Designing a minibinder against a polymerase beta nucleotidyltransferase domain

A leucine stands at the start of a short helix on this target, offering a greasy side chain on a surface otherwise rich in aspartates. The target is a polymerase beta nucleotidyltransferase domain-containing protein from Pseudomonadota, possibly just one domain of it, and the binder is a 79-residue helical miniprotein. All structures and binding outcomes here come from a model, and none has been measured.

Target sequence: MHAALETLTLSPEQLEIIRQILHRHVPQYAVWAFGSRTKGTAKPYSDLDLAVITTREPLPLSVHADLTDAFSESDLPWKVDLADWQLLSEAFRTEIAKHYVVLQKADKTNRLPENPRPPKH

Starting binder: QITKKQAKALLEKLKKLVAPDQGSKYLGQVYYYAVEFVSAESTTEKERNVVLKLAKLYENSPNPELREIIRGLIRYIEQ

Co-folded model of the target and the binder:
């Protein structure tokens, strides 16, 4: 399921930039990295794929936009794509859950159940 | 309150629908945030029409999941 942090194709400096942005904007939520940078298939310009692990309500547009903007204004050399867990299809959640890296742990009030379920809708 | 920053972020997500390796993971986010954007009191008719025009680029997409999401969004905007 989740992989070790060292499997990400990121420098320590890049990781620190990412962690500071996430902590500043969404400190309450777990955030997982997924996609090519976690699987050894990334190209030099590949996006970094992040999922914010929302548990009940999706992030407001303002929060999502502020996060997107913070990553865009950072010194990271590639784009950061943000997925909101509540807004993903069940199929995509299942794929992400097969292989991810934890970048930020949720606080105690926002943890997902061990086997998260998609919202009914 | 919707700002220029929020509108830019929405447009970036919409534009990623044309990227072949990115489109499917954005479908729910595109719908949810587009509805939030077009429903906001601060959003102008011009801005609603930009979202509508962009959505119509994909209304006949060969991808059935994208097609259905986009047609639902168009119906929502035009109601």
């Amino acid at each position: 399921m989740h992989a070790a942090l060292e499997t990400l194709t990121l420098s320590p400096e890049q990781l620190e930039i990412i962690r500071q942005i996430l902590h500043r904007h969404v400190p309450q939520y777990a955030v997982w990295a997924f996609g090519s940078r976690t699987k050894g298939t990334a190209k030099p310009y590949s996006d970094l794929d992040l999922a914010v692990i929302t548990t009940r309500e999706p992030l407001p547009l303002s929060v999502h936009a502020d996060l997107t903007d913070a990553f865009s204004e950072s010194d990271l050399p590639w784009k950061v794509d943000l997925a909101d867990w509540q807004l993903l299809s069940e199929a995509f959640r299942t794929e992400i859950a097969k292989h991810y890296v934890v970048l930020q742990k949720a606080d105690k009030t926002n943890r997902l159940p061990e086997n998260p379920r998609p919202p009914k809708h | 309150q919707i700002t220029k920053k929020q509108a830019k972020a929405l447009l970036e997500k919409l534009k990623k629908l044309v990227a072949p390796d990115q489109g499917s993971k954005y479908l729910g986010q595109v719908y949810y945030y587009a509805v939030e954007f077009v429903s906001a009191e601060s959003t102008t008719e011009k801005e609603r029409n930009v979202v509508l025009k962009l959505a119509k680029l994909y209304e006949n997409s060969p991808n059935p999941e994208l097609r259905e999401i986009i047609r639902g969004l168009i119906r929502y905007i035009e109601q």

That leucine is Leu61. At the start, the binder's second helix meets it with Tyr33, Glu36 and Phe37, while Gln29 and Tyr32 rest against target Leu87. The binder's first helix lies across target His64 and Ala65 and pairs lysines with nearby aspartates. Each trial edits the best design so far and is judged against it.

Trial 1 is Ala9Glu, at a first-helix position that rests against target Ala65. Predicted affinity decreases, and the edit is dropped. The model cannot place this binder reliably, so there are no new contacts to read. A long, negative side chain may fit poorly in a close contact on an acidic surface.

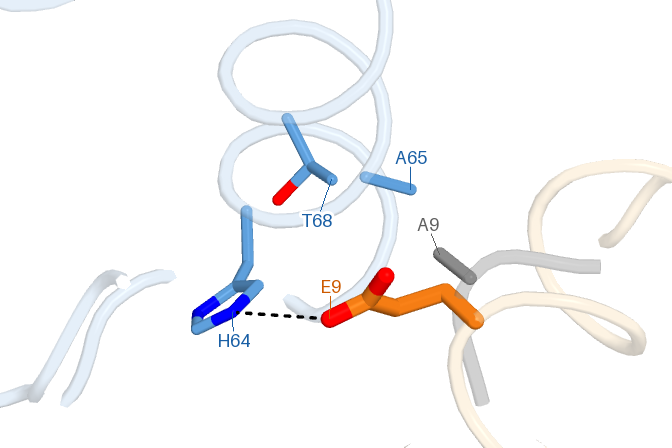
Ala9Glu, with the old side chain in gray, the new one in orange, and target His64, Ala65 and Thr68 in blue. Here and below, any dashes link polar atoms that lie close in one sampled model; some don't hold up in repeat predictions, and the text doesn't count them.

Trial 2, Tyr33Phe, removes a hydroxyl from the second helix. The tyrosine lies against target Leu61, His64 and Leu87, and hydrogen-bonds to His64 and the Leu59 backbone. The edit is predicted to weaken binding. Again no trustworthy arrangement emerges, but since phenylalanine keeps the ring, the hydroxyl's hydrogen bonds are the likely loss.

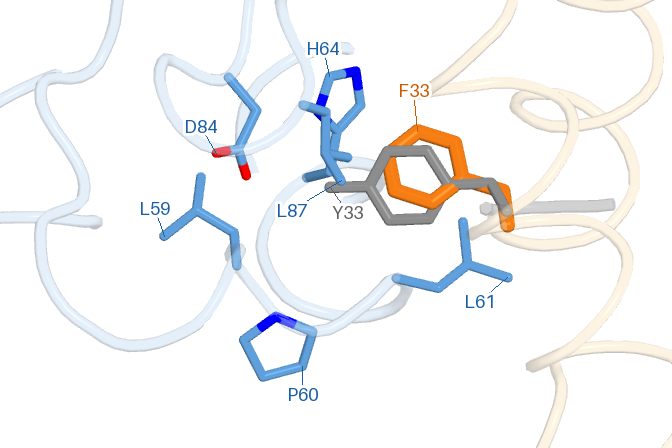
Tyr33Phe among target Leu59, Leu61, His64, Asp84 and Leu87.

Trial 3 combines Pro20Lys in the first helix with Glu45Lys in the third. Neither old residue has a lasting contact with the target. Predicted affinity increases, and both edits are carried forward. The lysines make no lasting contact either, but the binder shifts: its Ile2 reaches target Leu61, its Gln6 trades Leu61 for a hydrogen bond to target Asp66, and its Ala9 leaves target Ala65. Added positive charge may suit the acidic target, or removing proline may steady the helix. The trial cannot separate the two edits.

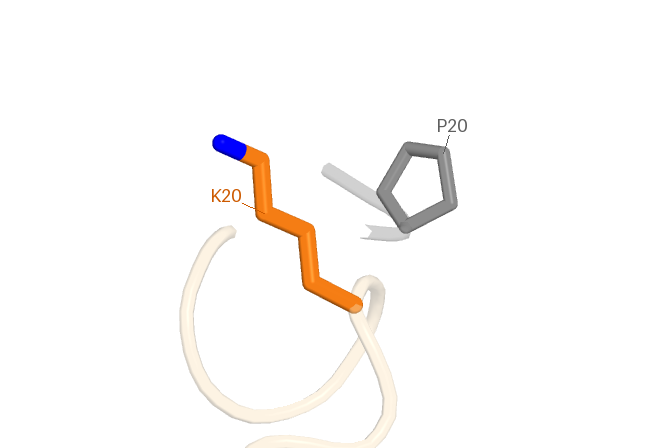
Pro20Lys, with no target residue near enough to draw.

Trial 4 pairs Ile2Met, in the loop that begins the binder, with Leu27Glu in the second helix. Ile2 touches target Leu61, while Leu27 has no regular partner on the target. By the model, this design is much less likely to bind. It has no dependable docked position. A charge replacing leucine could disturb the binder's own packing, though the methionine may share the blame.

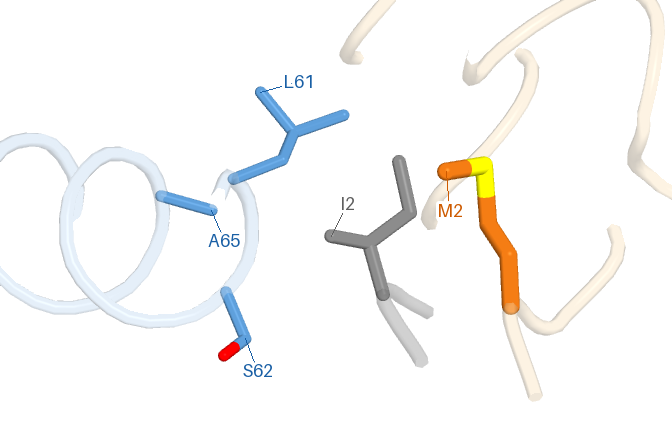
Ile2Met beside target Leu61, Ser62 and Ala65.

Trial 5 is Leu17His, at a first-helix position without a stable target contact. It is predicted to boost binding greatly and joins the best design so far. The histidine hydrogen-bonds to target Asp81. One turn away, binder Lys13 gains a salt bridge to the same aspartate and hydrogen bonds to target His64 and the Leu82 backbone. A hydrogen-bond donor seems to help organize a polar network that leucine cannot join.

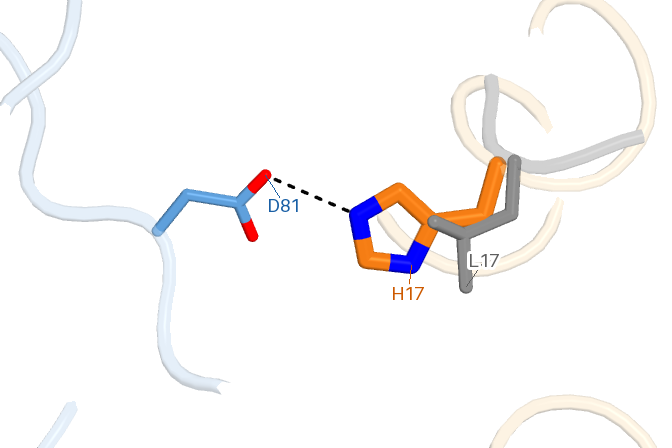
Leu17His and target Asp81.

Trial 6 makes Lys5Arg in the first helix and Ile69Phe in the fourth. Binder Lys5 now forms a salt bridge with target Glu73, and binder Ile69 only grazes target His121. Predicted affinity decreases sharply. The arginine pairs with target Asp69 and Glu73, binder Lys25 gains a salt bridge to target Glu95, and the phenylalanine holds no contact. These contacts do not explain the loss, although the bulky ring might strain the binder's fold.

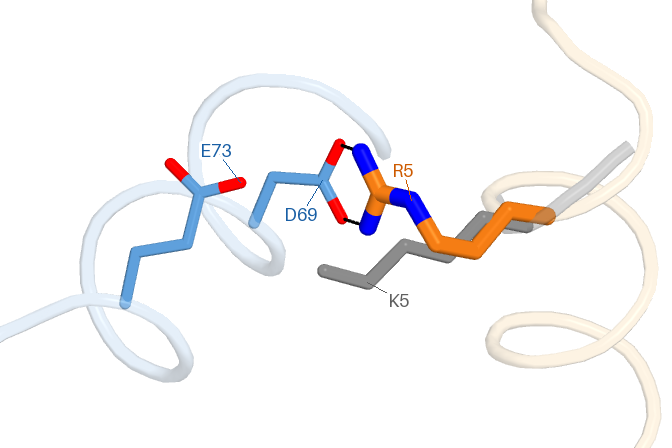
Lys5Arg with target Asp69 and Glu73.

Trial 7 is Tyr26His, in the loop between the first two helices, where the tyrosine now leans on target Leu88 and Phe92. The edit is predicted to diminish binding greatly. Histidine hydrogen-bonds to target Asp81 instead, and binder Lys13 loses its links to Asp81 and the target's Leu82 backbone. In this arrangement, the new bond probably fails to repay the lost hydrophobic packing and the disturbed polar network.

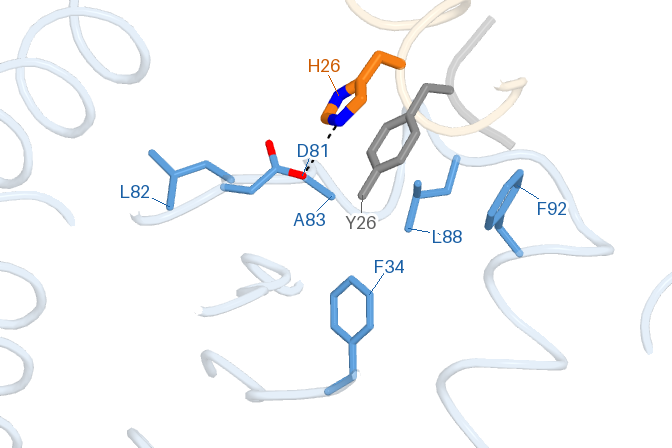
Tyr26His with target Phe34, Asp81, Leu88 and Phe92.

Trial 8, Lys16His, replaces a first-helix lysine that forms salt bridges with target Asp47 and Asp81. Predicted affinity decreases by a wide margin. The histidine finds no lasting partner. Being shorter and mostly uncharged, it presumably lacks both the reach and the attraction that these aspartates call for.

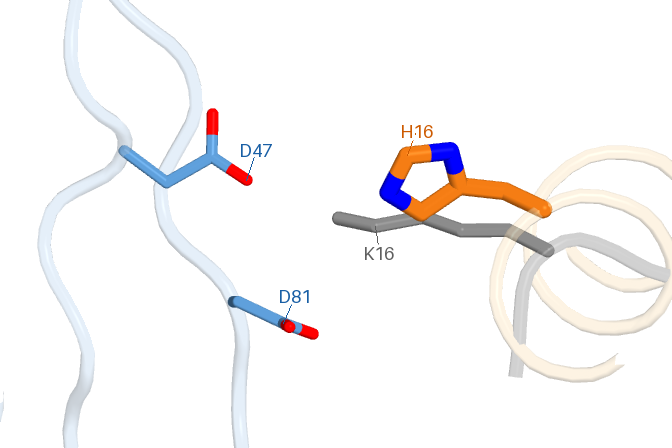
Lys16His with target Asp47 and Asp81.

Trial 9 is Lys13Gln, also in the first helix. The lysine pairs with target Asp81 and hydrogen-bonds to His64 and the Leu82 backbone. Predicted affinity is about the same, so the lysine stays. Glutamine keeps only a hydrogen bond to Asp81, which may be enough alongside gains elsewhere: binder Lys25 reaches target Glu95, and binder Tyr26 meets target Ala83.

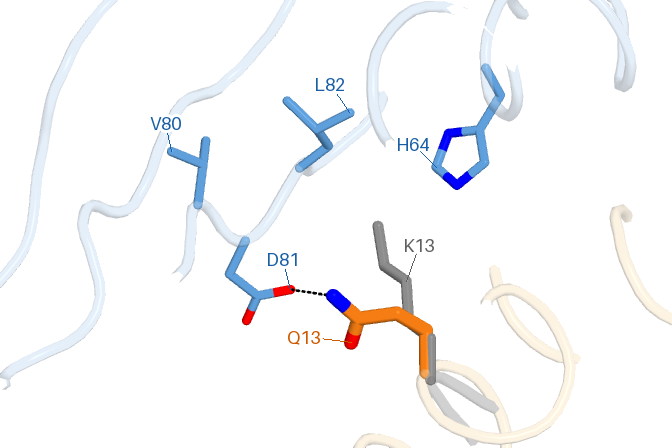
Lys13Gln near target His64, Val80, Asp81 and Leu82.

Trial 10, Ala34Gly, takes a methyl group from a second-helix residue with no persistent target contact. This is predicted to weaken binding severely. Glycine makes no contact either, and binder Tyr33 even gains a hydrogen bond to target His64, so the interface offers no explanation. Flexible glycine may destabilize the helix that presents Tyr33.

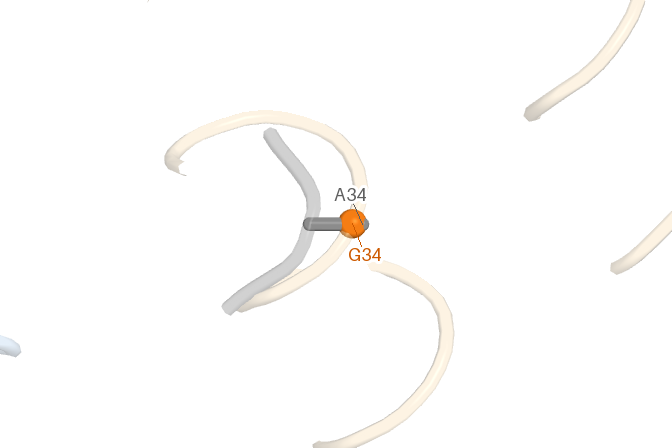
Ala34Gly, with no target residue within drawing distance.

Trial 11, Phe37Tyr, adds a hydroxyl to a second-helix ring that sits against target Leu61. The edit is predicted to strengthen binding and is kept. The ring stays on Leu61, but the binder moves. Its Tyr33 gains a hydrogen bond to target His64, and its third helix brings Lys46 to target Asp66 and Asp69, while its Ile2, Lys5 and Gln6 lose contacts. The new hydroxyl has no evident partner, so the benefit may come from the changed docking.

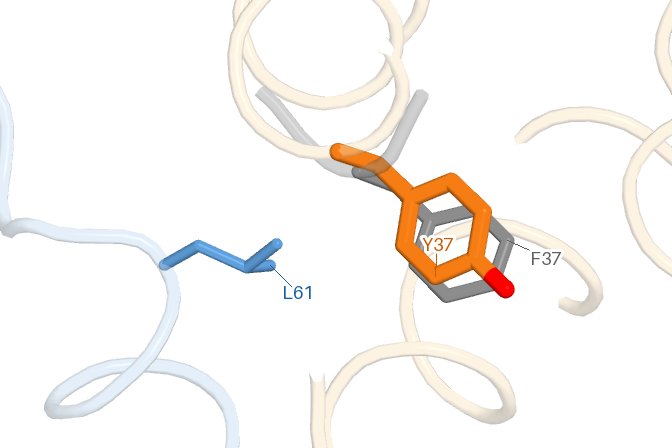
Phe37Tyr next to target Leu61.

Trial 12 is Gln29Met in the second helix. The glutamine hydrogen-bonds to the backbone of target Asp84, lies against target Leu87, and shares a main-chain hydrogen bond with that leucine. Predicted affinity hardly moves, and the edit is set aside. Methionine loses the Asp84 bond, keeps both Leu87 contacts and spreads onto target Ala83 and Leu88. Extra packing apparently offsets the missing polar contact.

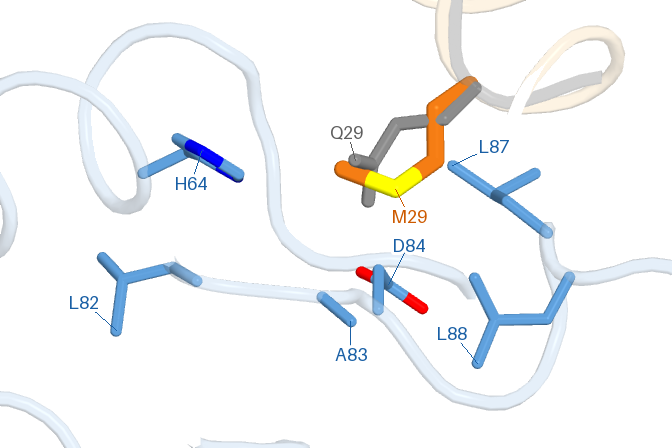
Gln29Met with target Ala83, Asp84, Leu87 and Leu88.

Trial 13 joins Val18Gln with Gln29Glu. Val18, in the first helix, just brushes target His121, and Gln29 holds target Asp84 and Leu87 as before. By the model, the design is about as likely to bind, and neither edit is kept. Gln18 has no settled contact. Glu29 bonds to the Asp84 backbone and touches target Ala83, Asp84 and Leu87, though the main-chain bond to Leu87 is gone. Its resemblance to glutamine in shape may be what makes it tolerable.

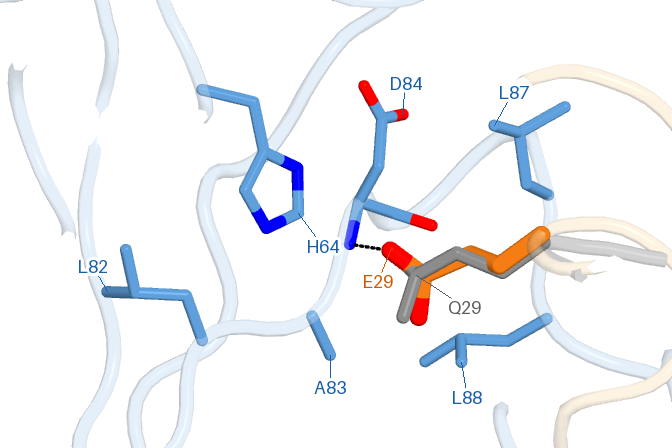
Gln29Glu with target Ala83, Asp84 and Leu87.

Trial 14 makes two loop edits, Gln22Lys and Tyr26His. Gln22 hydrogen-bonds through its backbone to target Ser89, and Tyr26 rests on target Leu88 and Phe92. Predicted affinity is essentially unchanged, and the best design so far stands. Lys22 only skims target Ser89 and Ala91, and His26 again turns to target Asp81. The binder shifts, losing main-chain bonds to target Ser89 and Leu87 while its Lys25 picks up target Phe34, Asp49 and Asp81. Set beside trial 7, this suggests that the cost of His26 depends on the surrounding sequence and docking.

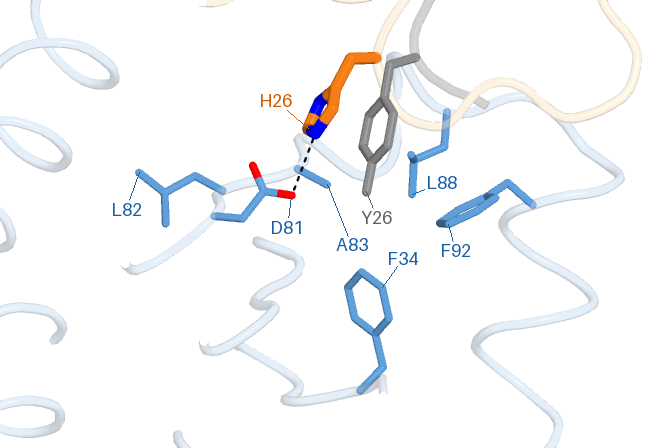
Tyr26His among target Phe34, Asp81, Ala83, Leu88 and Phe92.

Trial 15 changes the third helix with Glu47Trp and Val51Glu. Binder Glu47 lies along target Leu61, Ser62 and Ala65, and binder Val51 also touches Leu61. The pair is predicted to diminish binding sharply. Tryptophan keeps Leu61 and Ser62 but loses Ala65, and the new glutamate lets go of Leu61. Putting a charge beside that leucine is a plausible cause, though the tryptophan's bulk could also matter.

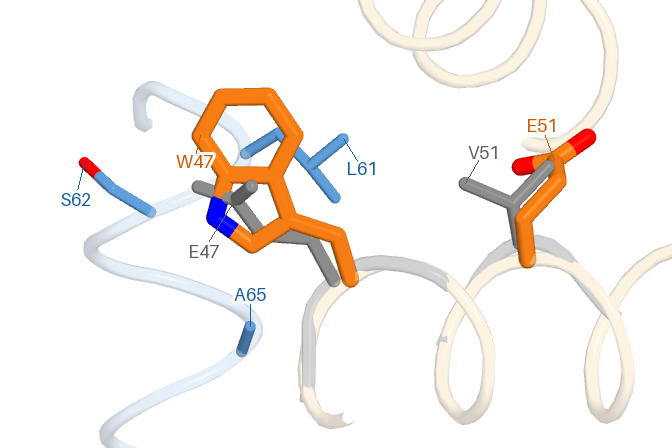
Glu47Trp and Val51Glu with target Leu61, Ser62 and Ala65.

Trial 16 combines Lys25Met in the loop with Lys46Arg in the third helix. Lys25 lies on target Phe92 and shares a main-chain bond with target Ser89, while Lys46 pairs with target Asp66 and Asp69. Predicted affinity stays roughly level, so both lysines remain. Methionine touches target Phe34 and Phe92, and arginine preserves the salt bridges, although binder Tyr26 slides from target Leu88 and Phe92 to Ala83. Each replacement seems to do much of its predecessor's job.

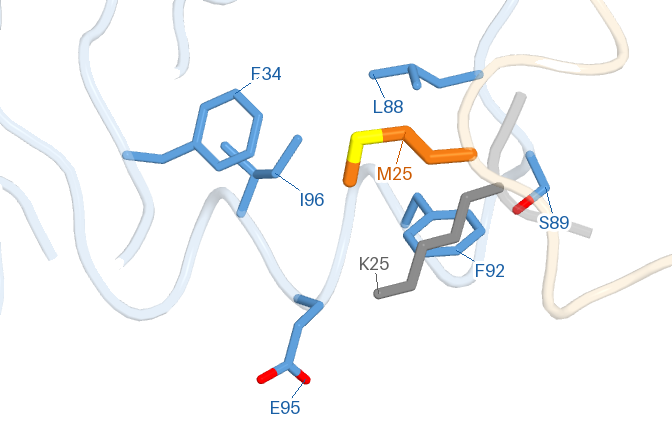
Lys25Met near target Phe34, Ser89 and Phe92.

Trial 17 is Tyr26Phe with Gln29Arg. The loop tyrosine covers target Leu88 and Phe92, and the glutamine engages target Asp84 and Leu87. The model makes this design far less likely to bind. Phe26 keeps no stable contact, and Arg29 touches Leu87 without the glutamine's hydrogen bonds. Binder Lys25 loses its bond to target Ser89, as does binder Tyr33 to Asp84. Either edit, or both, may unseat this stretch of the binder.

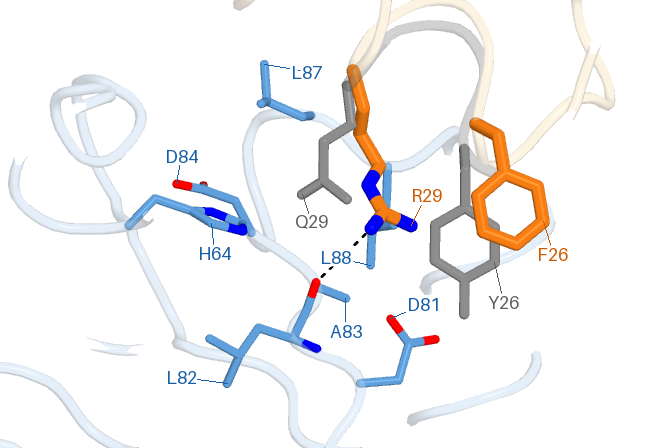
Gln29Arg and Tyr26Phe with target Asp81, Asp84, Leu87 and Leu88.

Trial 18, Ser24Asn, alters a loop residue whose backbone hydrogen-bonds to target Ser89. Predicted affinity shows little change, and the serine stays. Asparagine makes only glancing contact with Ser89, while binder Gln29 gains contact with target Ala83. This particular loop bond appears dispensable.

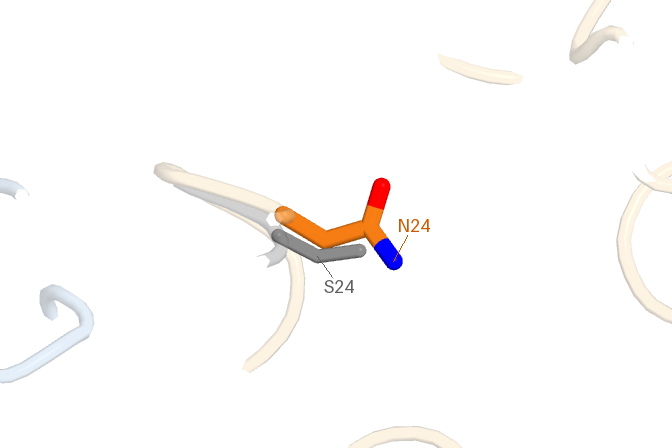
Ser24Asn, with no target residue close enough to show.

Trial 19 makes Gly28Ile and Gln29Val in the second helix. Gly28 lightly touches target Leu87 and His121, and Gln29 bonds to the backbones of target Asp84 and Leu87. Together the edits are predicted to weaken binding greatly. Ile28 grazes Leu87 and Val29 rests on it, but the glutamine's hydrogen bonds vanish, along with those from binder Lys25 to target Ser89 and binder Tyr33 to Asp84. Both new side chains branch close to the backbone, which may crowd the helix and spoil its fit.

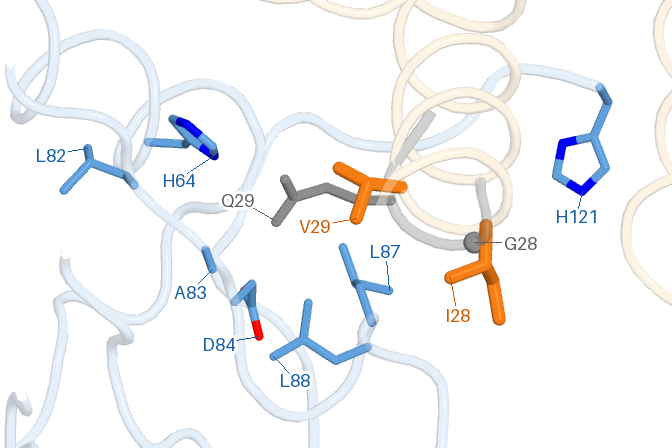
Gln29Val and Gly28Ile with target Asp84, Leu87 and His121.

The best design overall comes from trial 11. It carries Leu17His, Pro20Lys, Phe37Tyr and Glu45Lys, its predicted affinity is far above that of the starting binder, and the model is confident about its interface.

Final binder: QITKKQAKALLEKLKKHVAKDQGSKYLGQVYYYAVEYVSAESTTKKERNVVLKLAKLYENSPNPELREIIRGLIRYIEQ

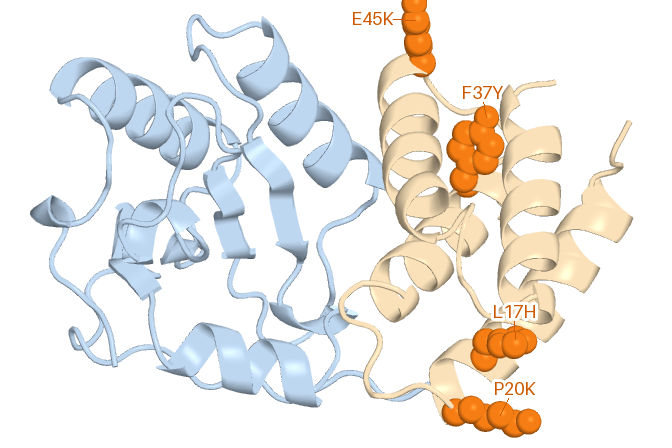
The whole final complex, with the target in pale blue, the binder in pale orange, and side chains that differ from the start as orange spheres.

The predictions favor a binder that surrounds target Leu61, here with Tyr33, Glu36 and Tyr37 from the second helix and Glu47, Val50 and Val51 from the third. Tyrosine is preferred to phenylalanine at binder positions 33 and 37. At 33, it combines ring packing with hydrogen bonds to target His64, Asp84 and the Leu59 backbone.

They also favor covering the target's other hydrophobic patch, Leu87, Leu88 and Phe92, with binder Lys25, Tyr26, Gln29 and Tyr32, while the loop backbone bonds to target Ser89. Binder position 29 accepts a medium-length, flexible side chain such as glutamine, methionine or glutamate, each of which keeps a hydrogen bond to the target's backbone.

Opposite the aspartates, the model favors long, positive side chains: binder Lys46 for target Asp66 and Asp69, and binder Lys53 for target Asp81. Binder Lys16 and His17 matter at Asp81 in the earlier docking, though neither is among the final contacts. The predictions argue against glutamate at binder position 9 and glycine at 34. Less certainly, since the edits come in pairs, they also argue against acids replacing the hydrophobic residues at 27 and 51, and against arginine or valine at 29.